# Fitting a nanobody to a helical patch on a YdeI/OmpD-associated protein

The target is an Actinomycetes protein annotated as Bacteriocin-protection, YdeI or OmpD-Associated, or possibly one domain of it.

Target sequence: MNEITARNAAEWEAWLAAHHDTTKEVWIRTAKKHSGIESIRPDEATEVALCFGWIDSHRRRVDETWFLQRYSPRRKGSHWSAANLTLAAQLIAAGRMRPAGLAEFTRAR

Starting nanobody (VHH), 124 residues: EVQLLESGGGEVQPGGSLRLSCAASGFTFSSYGMSWYRQAPGKQREWVSIITTGGITIYAESVKGRFTISRDNAKNTLYLQMSSLRAEDTAVYYCARIDMSSVGIGVDKRYWYWGQGTLVTVKP

Structure prediction before any mutation:
């Protein structure tokens, strides 16, 4: 099981830039909000993932401080939630969408 | 060569309706997501709506419920049905083909294919 940490969106984005087209999944070890530990927020992580055509899925509790959030490439033909469609369109409008994410979005059905 | 030609713009009273068309040629229309953008005088070009190859439609919040994007792949034509028009909808409307060309880290809309635009004026 691939597991990483990311303190912020920039670290997660750097990991995805290096691995998004070769890796099948990763789990982000994420600190719970009340811990005070610098850790990427799940909504930030999902936003960055969409730019690379990746999607969040399972979440697994570790303890009172940490949980693991799974990310993986979106499967061809997978269902898009209304929230993710809206977010993807906003990322395109903002100039943040990357080629890999745009390719997945334009194929949405 | 890729060409996109918008039509259907004009003057309309507040609350009125217009239907914009974008005739596409020079590429396999059904293989590309398509979009509408608009630009009011002195403002940046802003996103209006997107339609995917699979027919999913998405709208900017400011036009949701009033505008409808659609496509006819047999006629290579993109449409924007506009209703309940307001003064703030006054702009040049552009049809665009969504492309994956990029400069730096993100997709760069300057390198998309764009129509010449059609003017919509909502009179006071």
């Amino acid at each position: 099981m691939n597991e990483i940490t990311a303190r912020n969106a920039a670290e997660w984005e750097a990991w995805l830039a290096a691995h998004h087209d070769t890796t099948k999944e990763v789990w982000i070890r994420t600190a719970k909000k009340h811990s005070g530990i610098e850790s990427i927020r799940p909504d930030e992580a999902t936003e960055v993932a969409l730019c690379f055509g990746w999607i969040d899925s399972h979440r697994r509790r570790v303890d009172e401080t940490w949980f693991l959030q799974r990310y993986s490439p979106r499967r061809k033909g997978s269902h898009w939630s209304a929230a993710n469609l809206t977010l993807a369109a906003q990322l395109i409008a903002a100039g943040r969408m990357r080629p890999a994410g745009l390719a997945e979005f334009t194929r949405a059905r | 060569e890729v060409q996109l030609l918008e039509s259907g713009g004009g003057e309309v009273q507040p609350g009125g309706s217009l239907r914009l068309s974008c005739a596409a040629s020079g590429f396999t229309f059904s293989s590309y997501g398509m979009s509408w953008y608009r630009q009011a005088p002195g403002k940046q070009r802003e996103w209006v709506s997107i339609i995917t190859t699979g027919g999913i439609t998405i709208y900017a919040e400011s036009v949701k419920g009033r505008f409808t994007i659609s496509r006819d792949n047999a006629k290579n034509t993109l449409y924007l049905q506009m209703s309940s028009l307001r003064a703030e909808d006054t702009a040049v409307y552009y049809c665009a083909r969504i492309d994956m060309s990029s400069v730096g880290i993100g997709v760069d809309k300057r390198y998309w294919y764009w129509g010449q635009g059609t003017l919509v004026t909502v009179k006071p």

The site spans target L85 to R109. Two helical stretches supply nonpolar side chains, including A89, I92, L102 and F105, and a loop from G95 to R98 connects them. The binder meets this surface with CDR2, CDR3 and framework residue W47. Numbering is sequential along each chain and follows no antibody scheme.

Every structure and outcome here is computed, with no affinity measured. Each variant makes one binder mutation in the reference, the best design so far.

## Small side chains in the binding loops

Binder G106, in CDR3, grazes target G95 and M97. What does G106→L do to binding?

Prediction: Impaired binding. The model finds no reliable pose. Leucine may be hard to accommodate alongside its present neighbours in the loop.

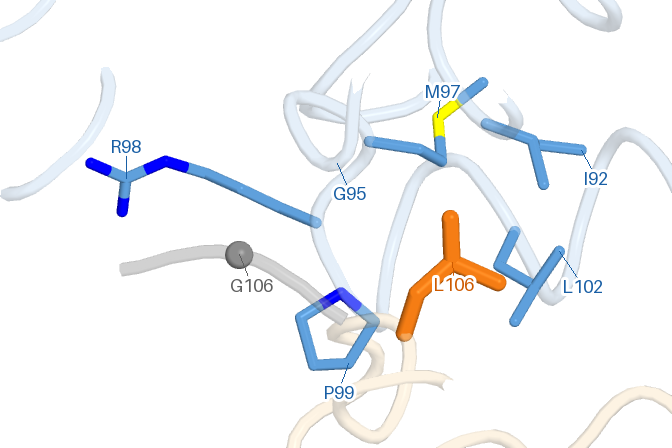
G106→L overlaid on the reference pose, with the old side chain gray, the new one orange, and target residues including G95 and M97 blue. Dashes in these pictures mark polar contacts in a single prediction; the text counts only contacts that most of the models share.

Binder T52, in CDR2, rests against target F105 and T106 and hydrogen-bonds to the backbone of A108. Does T52→V help, hurt or make no difference?

Prediction: It hurts. The binder's placement becomes uncertain. Valine is similar in shape but lacks the hydroxyl, suggesting that the hydrogen bond matters.

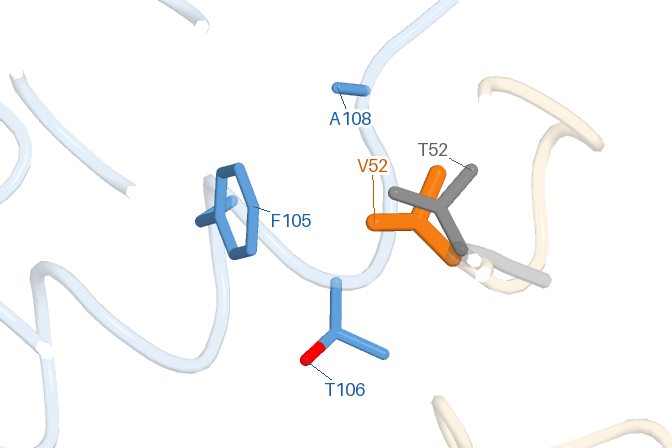
T52→V beside target F105, T106 and A108.

## CDR3 along the target's connecting loop

Binder I105 lies against target R98. Is the I105→G variant a tighter or a looser binder?

Prediction: Tighter, and it becomes the reference. Glycine only brushes target R98 and P99, so the gain probably comes from backbone freedom or reduced crowding.

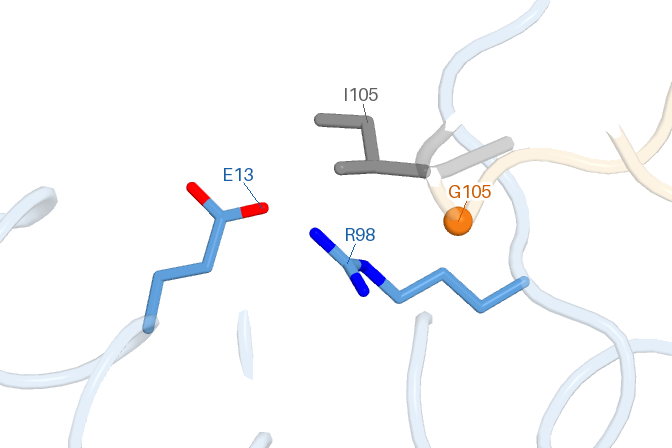
I105→G with target E13 and R98.

Binder G106 now skims target M97 and R98. Following G106→Q, how does the binder compare?

Prediction: It binds better, and the mutation is kept. Glutamine settles against target R96, while binder K109 gains a hydrogen bond to the backbone of target I92. Both contacts may help secure CDR3.

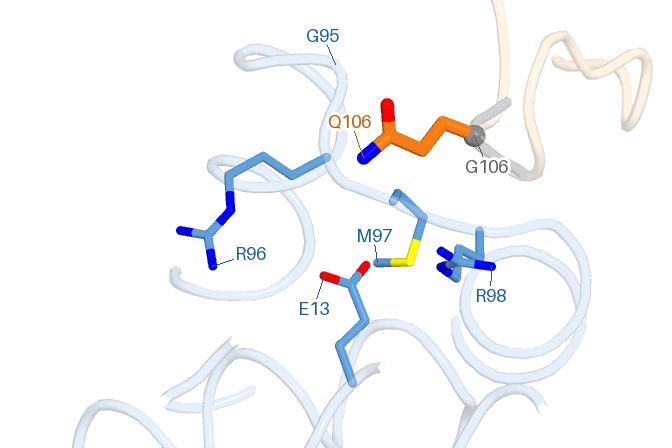
G106→Q near target G95, R96, M97 and R98.

Binder G105 makes only glancing contact with target R98 and P99. What is the effect of G105→T?

Prediction: Greatly impaired binding. Threonine contacts target R98, and binder Q106 adds contact with target G95. Both threonine and isoleucine branch at the beta carbon, which may restrict the loop at a cost that extra contact cannot repay.

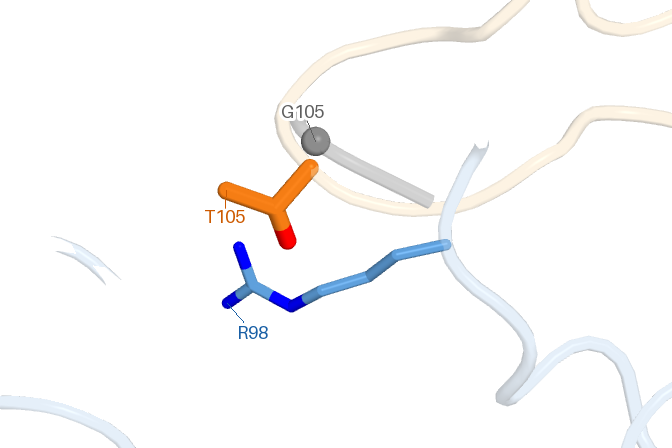
G105→T beside target R98.

## The nonpolar face of the helices

Binder I50, in CDR2, sits against target A89 and F105. Is I50→V helpful, harmful or neutral?

Prediction: Very harmful. No dependable complex emerges. Valine is one carbon smaller and may leave a gap against this nonpolar patch.

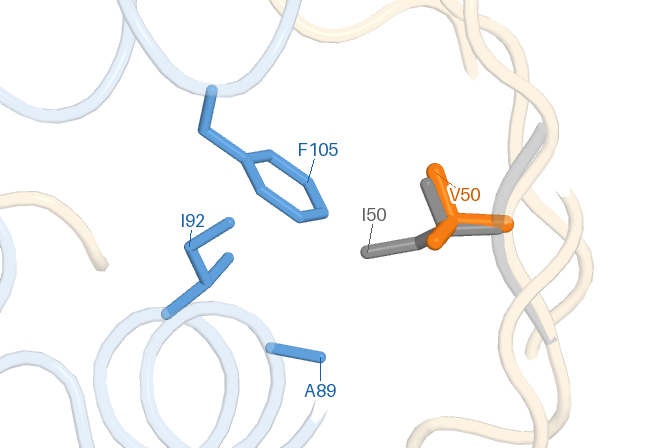
I50→V overlaid on the reference pose, with target A89, I92 and F105.

Binder W112, in CDR3, covers target I92. Does W112→V tighten or loosen binding?

Prediction: Binding is much looser. The model cannot place the binder with confidence. Valine probably lacks the reach and surface of the indole ring.

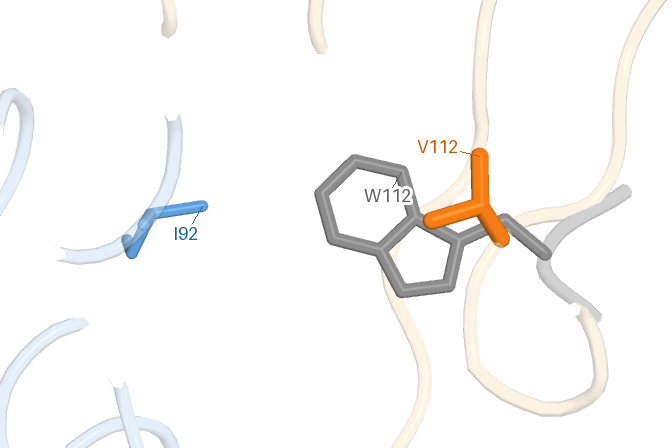
W112→V overlaid on the reference pose, with target I92.

Binder I58 also contacts target A89 and F105. After I58→Y, how does binding compare with the reference?

Prediction: It is far worse. The pose is unresolved, perhaps because a long, rigid ring with a polar tip fits poorly where isoleucine sits.

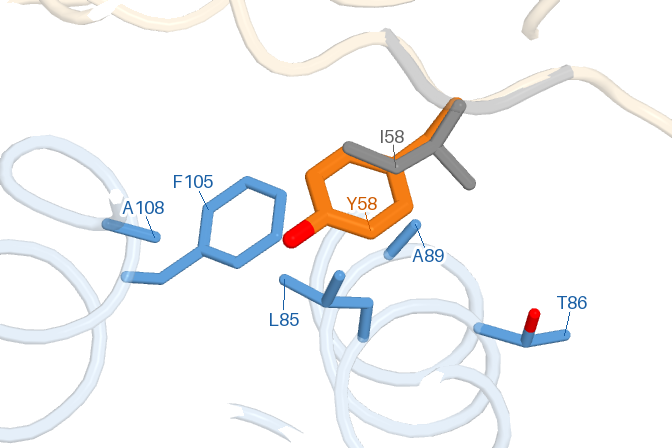
I58→Y overlaid on the reference pose, near target L85, A89 and F105.

Binder V107 nestles among target M97, R98, P99 and L102, sharing a backbone-to-backbone hydrogen bond with M97. How does V107→L affect binding?

Prediction: Severely impaired binding, with no trustworthy pose. Leucine's extra length could push the two backbones apart, disturbing both the packing and the hydrogen bond.

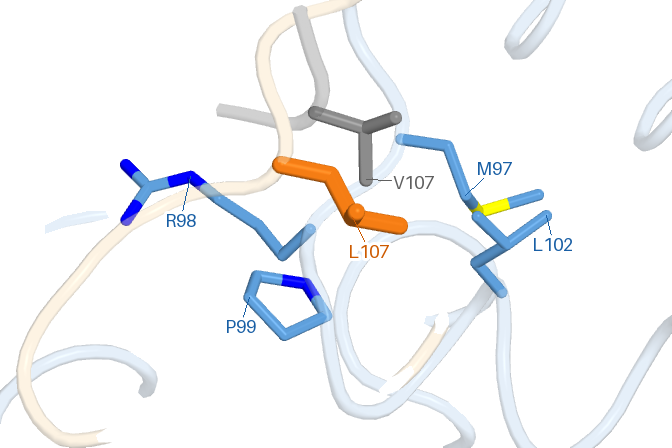
V107→L among target M97, R98, P99 and L102.

Back at binder I50, against target A89 and F105, does I50→Y help, hurt or change nothing?

Prediction: It hurts badly. No convincing arrangement is found. Tyrosine may overfill the space that valine seems to underfill.

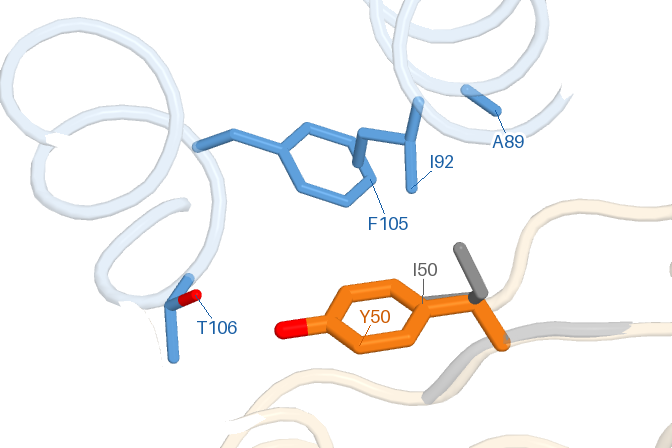
I50→Y overlaid on the reference pose, with target A89, I92, F105 and T106.

W112→L puts leucine in place of the binder ring that covers target I92. Is this variant tighter or looser?

Prediction: Far looser, without a reliable placement. Two smaller aliphatic residues both fall short, so hydrophobicity alone seems insufficient and tryptophan's broad, flat face probably matters.

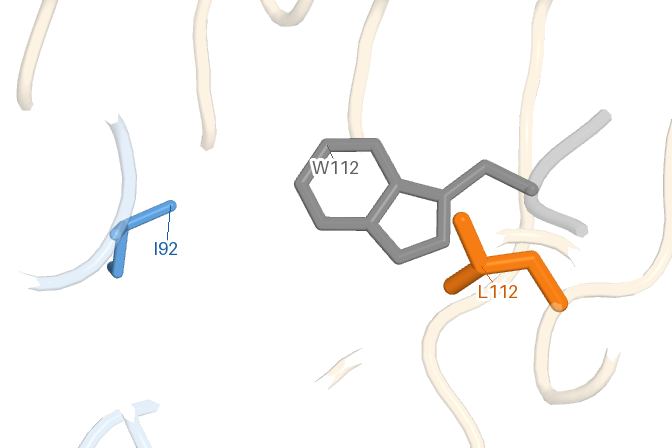
W112→L beside target I92.

## Around the rim of the site

Binder S102, in CDR3, touches target P99. Following S102→L, how does the binder compare?

Prediction: It binds worse than the reference. Leucine still meets target P99, but binder T52 loses its packing with target T106, and binder T53 loses its backbone-to-backbone hydrogen bond to that residue. The bond from binder K109 to target I92 also goes. Added bulk may nudge the whole binder out of position.

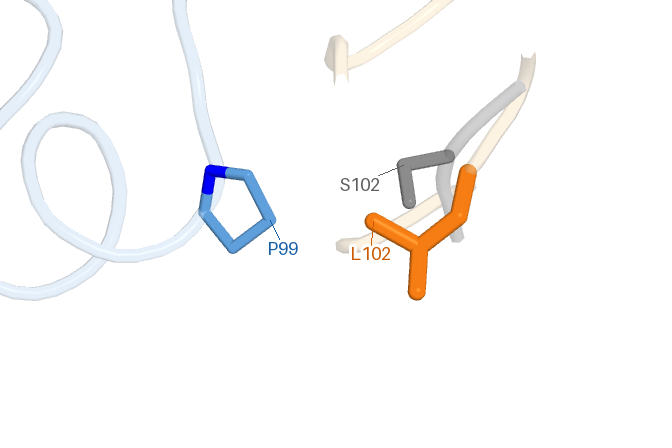
S102→L beside target P99.

Binder R110, in CDR3, has no consistent contact with the target. What does R110→V do to binding?

Prediction: Greatly impaired binding. Valine meets target P99 and L102, but the pose shifts. Binder S102 leaves target P99, and binder V107 loses both its packing and its backbone bond with target M97. Arginine may support the loop's shape, or valine may draw it into a poorer arrangement.

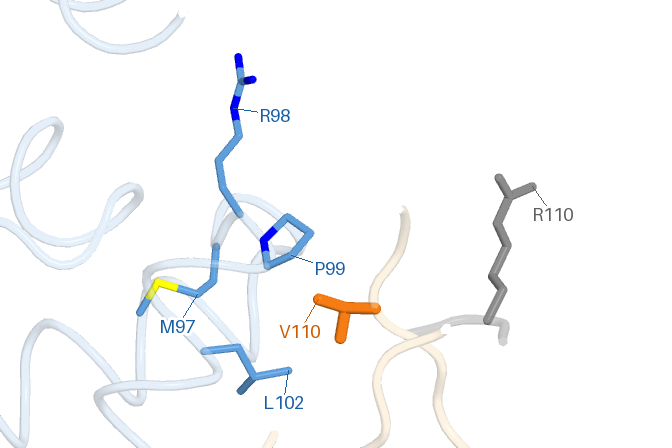
R110→V with the reference binder overlaid on the variant's pose, near target M97, R98, P99 and L102.

Binder I56, in CDR2, leans on target L85, A108 and R109. Is I56→Q helpful, harmful or neutral?

Prediction: Very harmful. The model settles on no clear pose. Glutamine's polar amide is probably a poor partner for the target's leucine and alanine.

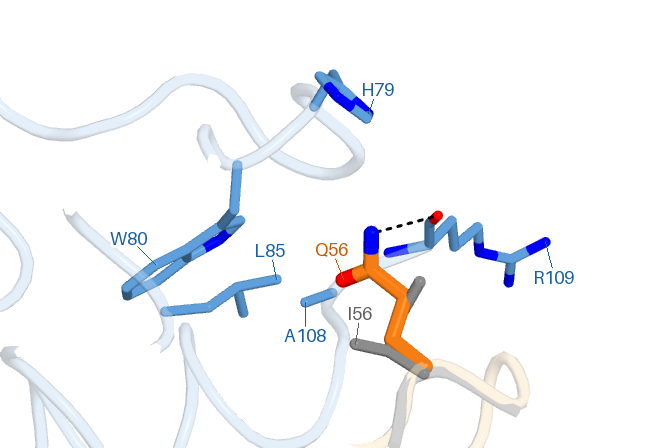
I56→Q near target L85, A108 and R109.

Binder K109, in CDR3, hydrogen-bonds to the backbone of target I92 and A93. Does K109→T make a tighter or a looser binder?

Prediction: Looser. Threonine only grazes target I92, and both bonds disappear. It is probably too short to reach the carbonyls at the end of the helix.

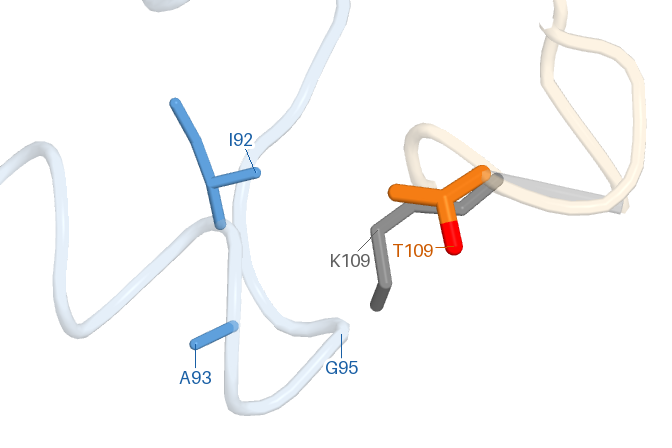
K109→T with target I92, A93 and G95.

## The connecting loop and the helical patch

Binder Q106 rests against target R96. After Q106→L, how does the binder compare?

Prediction: It binds better and becomes the reference. Leucine contacts target R96 and R98, plausibly along the nonpolar stems of the arginines. The earlier G106→L variant differs from this one only in having isoleucine at binder position 105. Glycine there may give leucine the room or flexibility it needs.

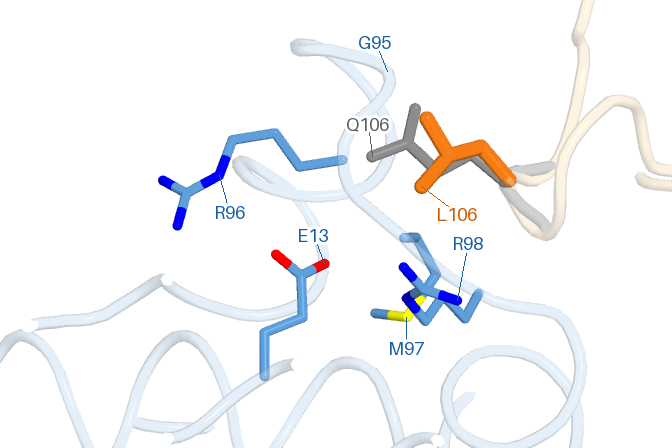
Q106→L near target G95, R96, M97 and R98.

Binder I50 still contacts target A89 and F105. What is the effect of I50→M?

Prediction: Essentially unchanged binding, so isoleucine stays. Methionine keeps both contacts and reaches target I92. Binder M100 gains contact with target P99, while binder K109 loses its bond to target I92. These changes may cancel, with flexible methionine fitting where valine and tyrosine apparently cannot.

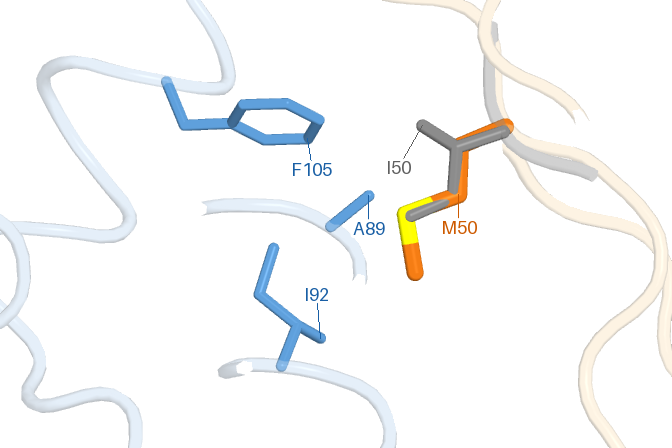
I50→M with target A89, I92 and F105.

## What this target wants from a binder

The best design in the series carries I105→G/G106→L and is predicted to bind far better than the start, with a confidently modelled interface.

Final sequence: EVQLLESGGGEVQPGGSLRLSCAASGFTFSSYGMSWYRQAPGKQREWVSIITTGGITIYAESVKGRFTISRDNAKNTLYLQMSSLRAEDTAVYYCARIDMSSVGGLVDKRYWYWGQGTLVTVKP

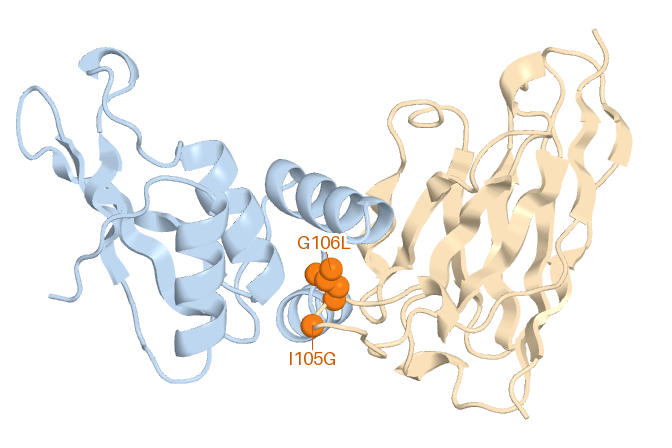
The final complex, with the target pale blue, the binder pale orange, and side chains that differ from the start as orange spheres.

The predictions favor closely fitted nonpolar side chains over the target's helices. That means isoleucine at binder positions 56 and 58, isoleucine or methionine at 50, and tryptophan at 112 against target I92. Binder W47, I98 and M100 also contact the helices, but no variant tests them.

They also favor hydrogen bonds to the target's backbone, made through the hydroxyl of binder T52, the long side chain of K109 and the backbone of compact V107. Binder T53 adds more, though it too is untested. Beside the target's arginine-bearing loop, the preferred binder pair is glycine at 105 with leucine at 106.

On the binder, the predictions argue against shrinking I50 or W112, placing tyrosine at 50 or 58, putting an amide at 56, enlarging S102 or V107 to leucine, and using beta-branched residues at 105. They also favor keeping R110 over valine, a reminder that a residue can matter without steadily touching the target.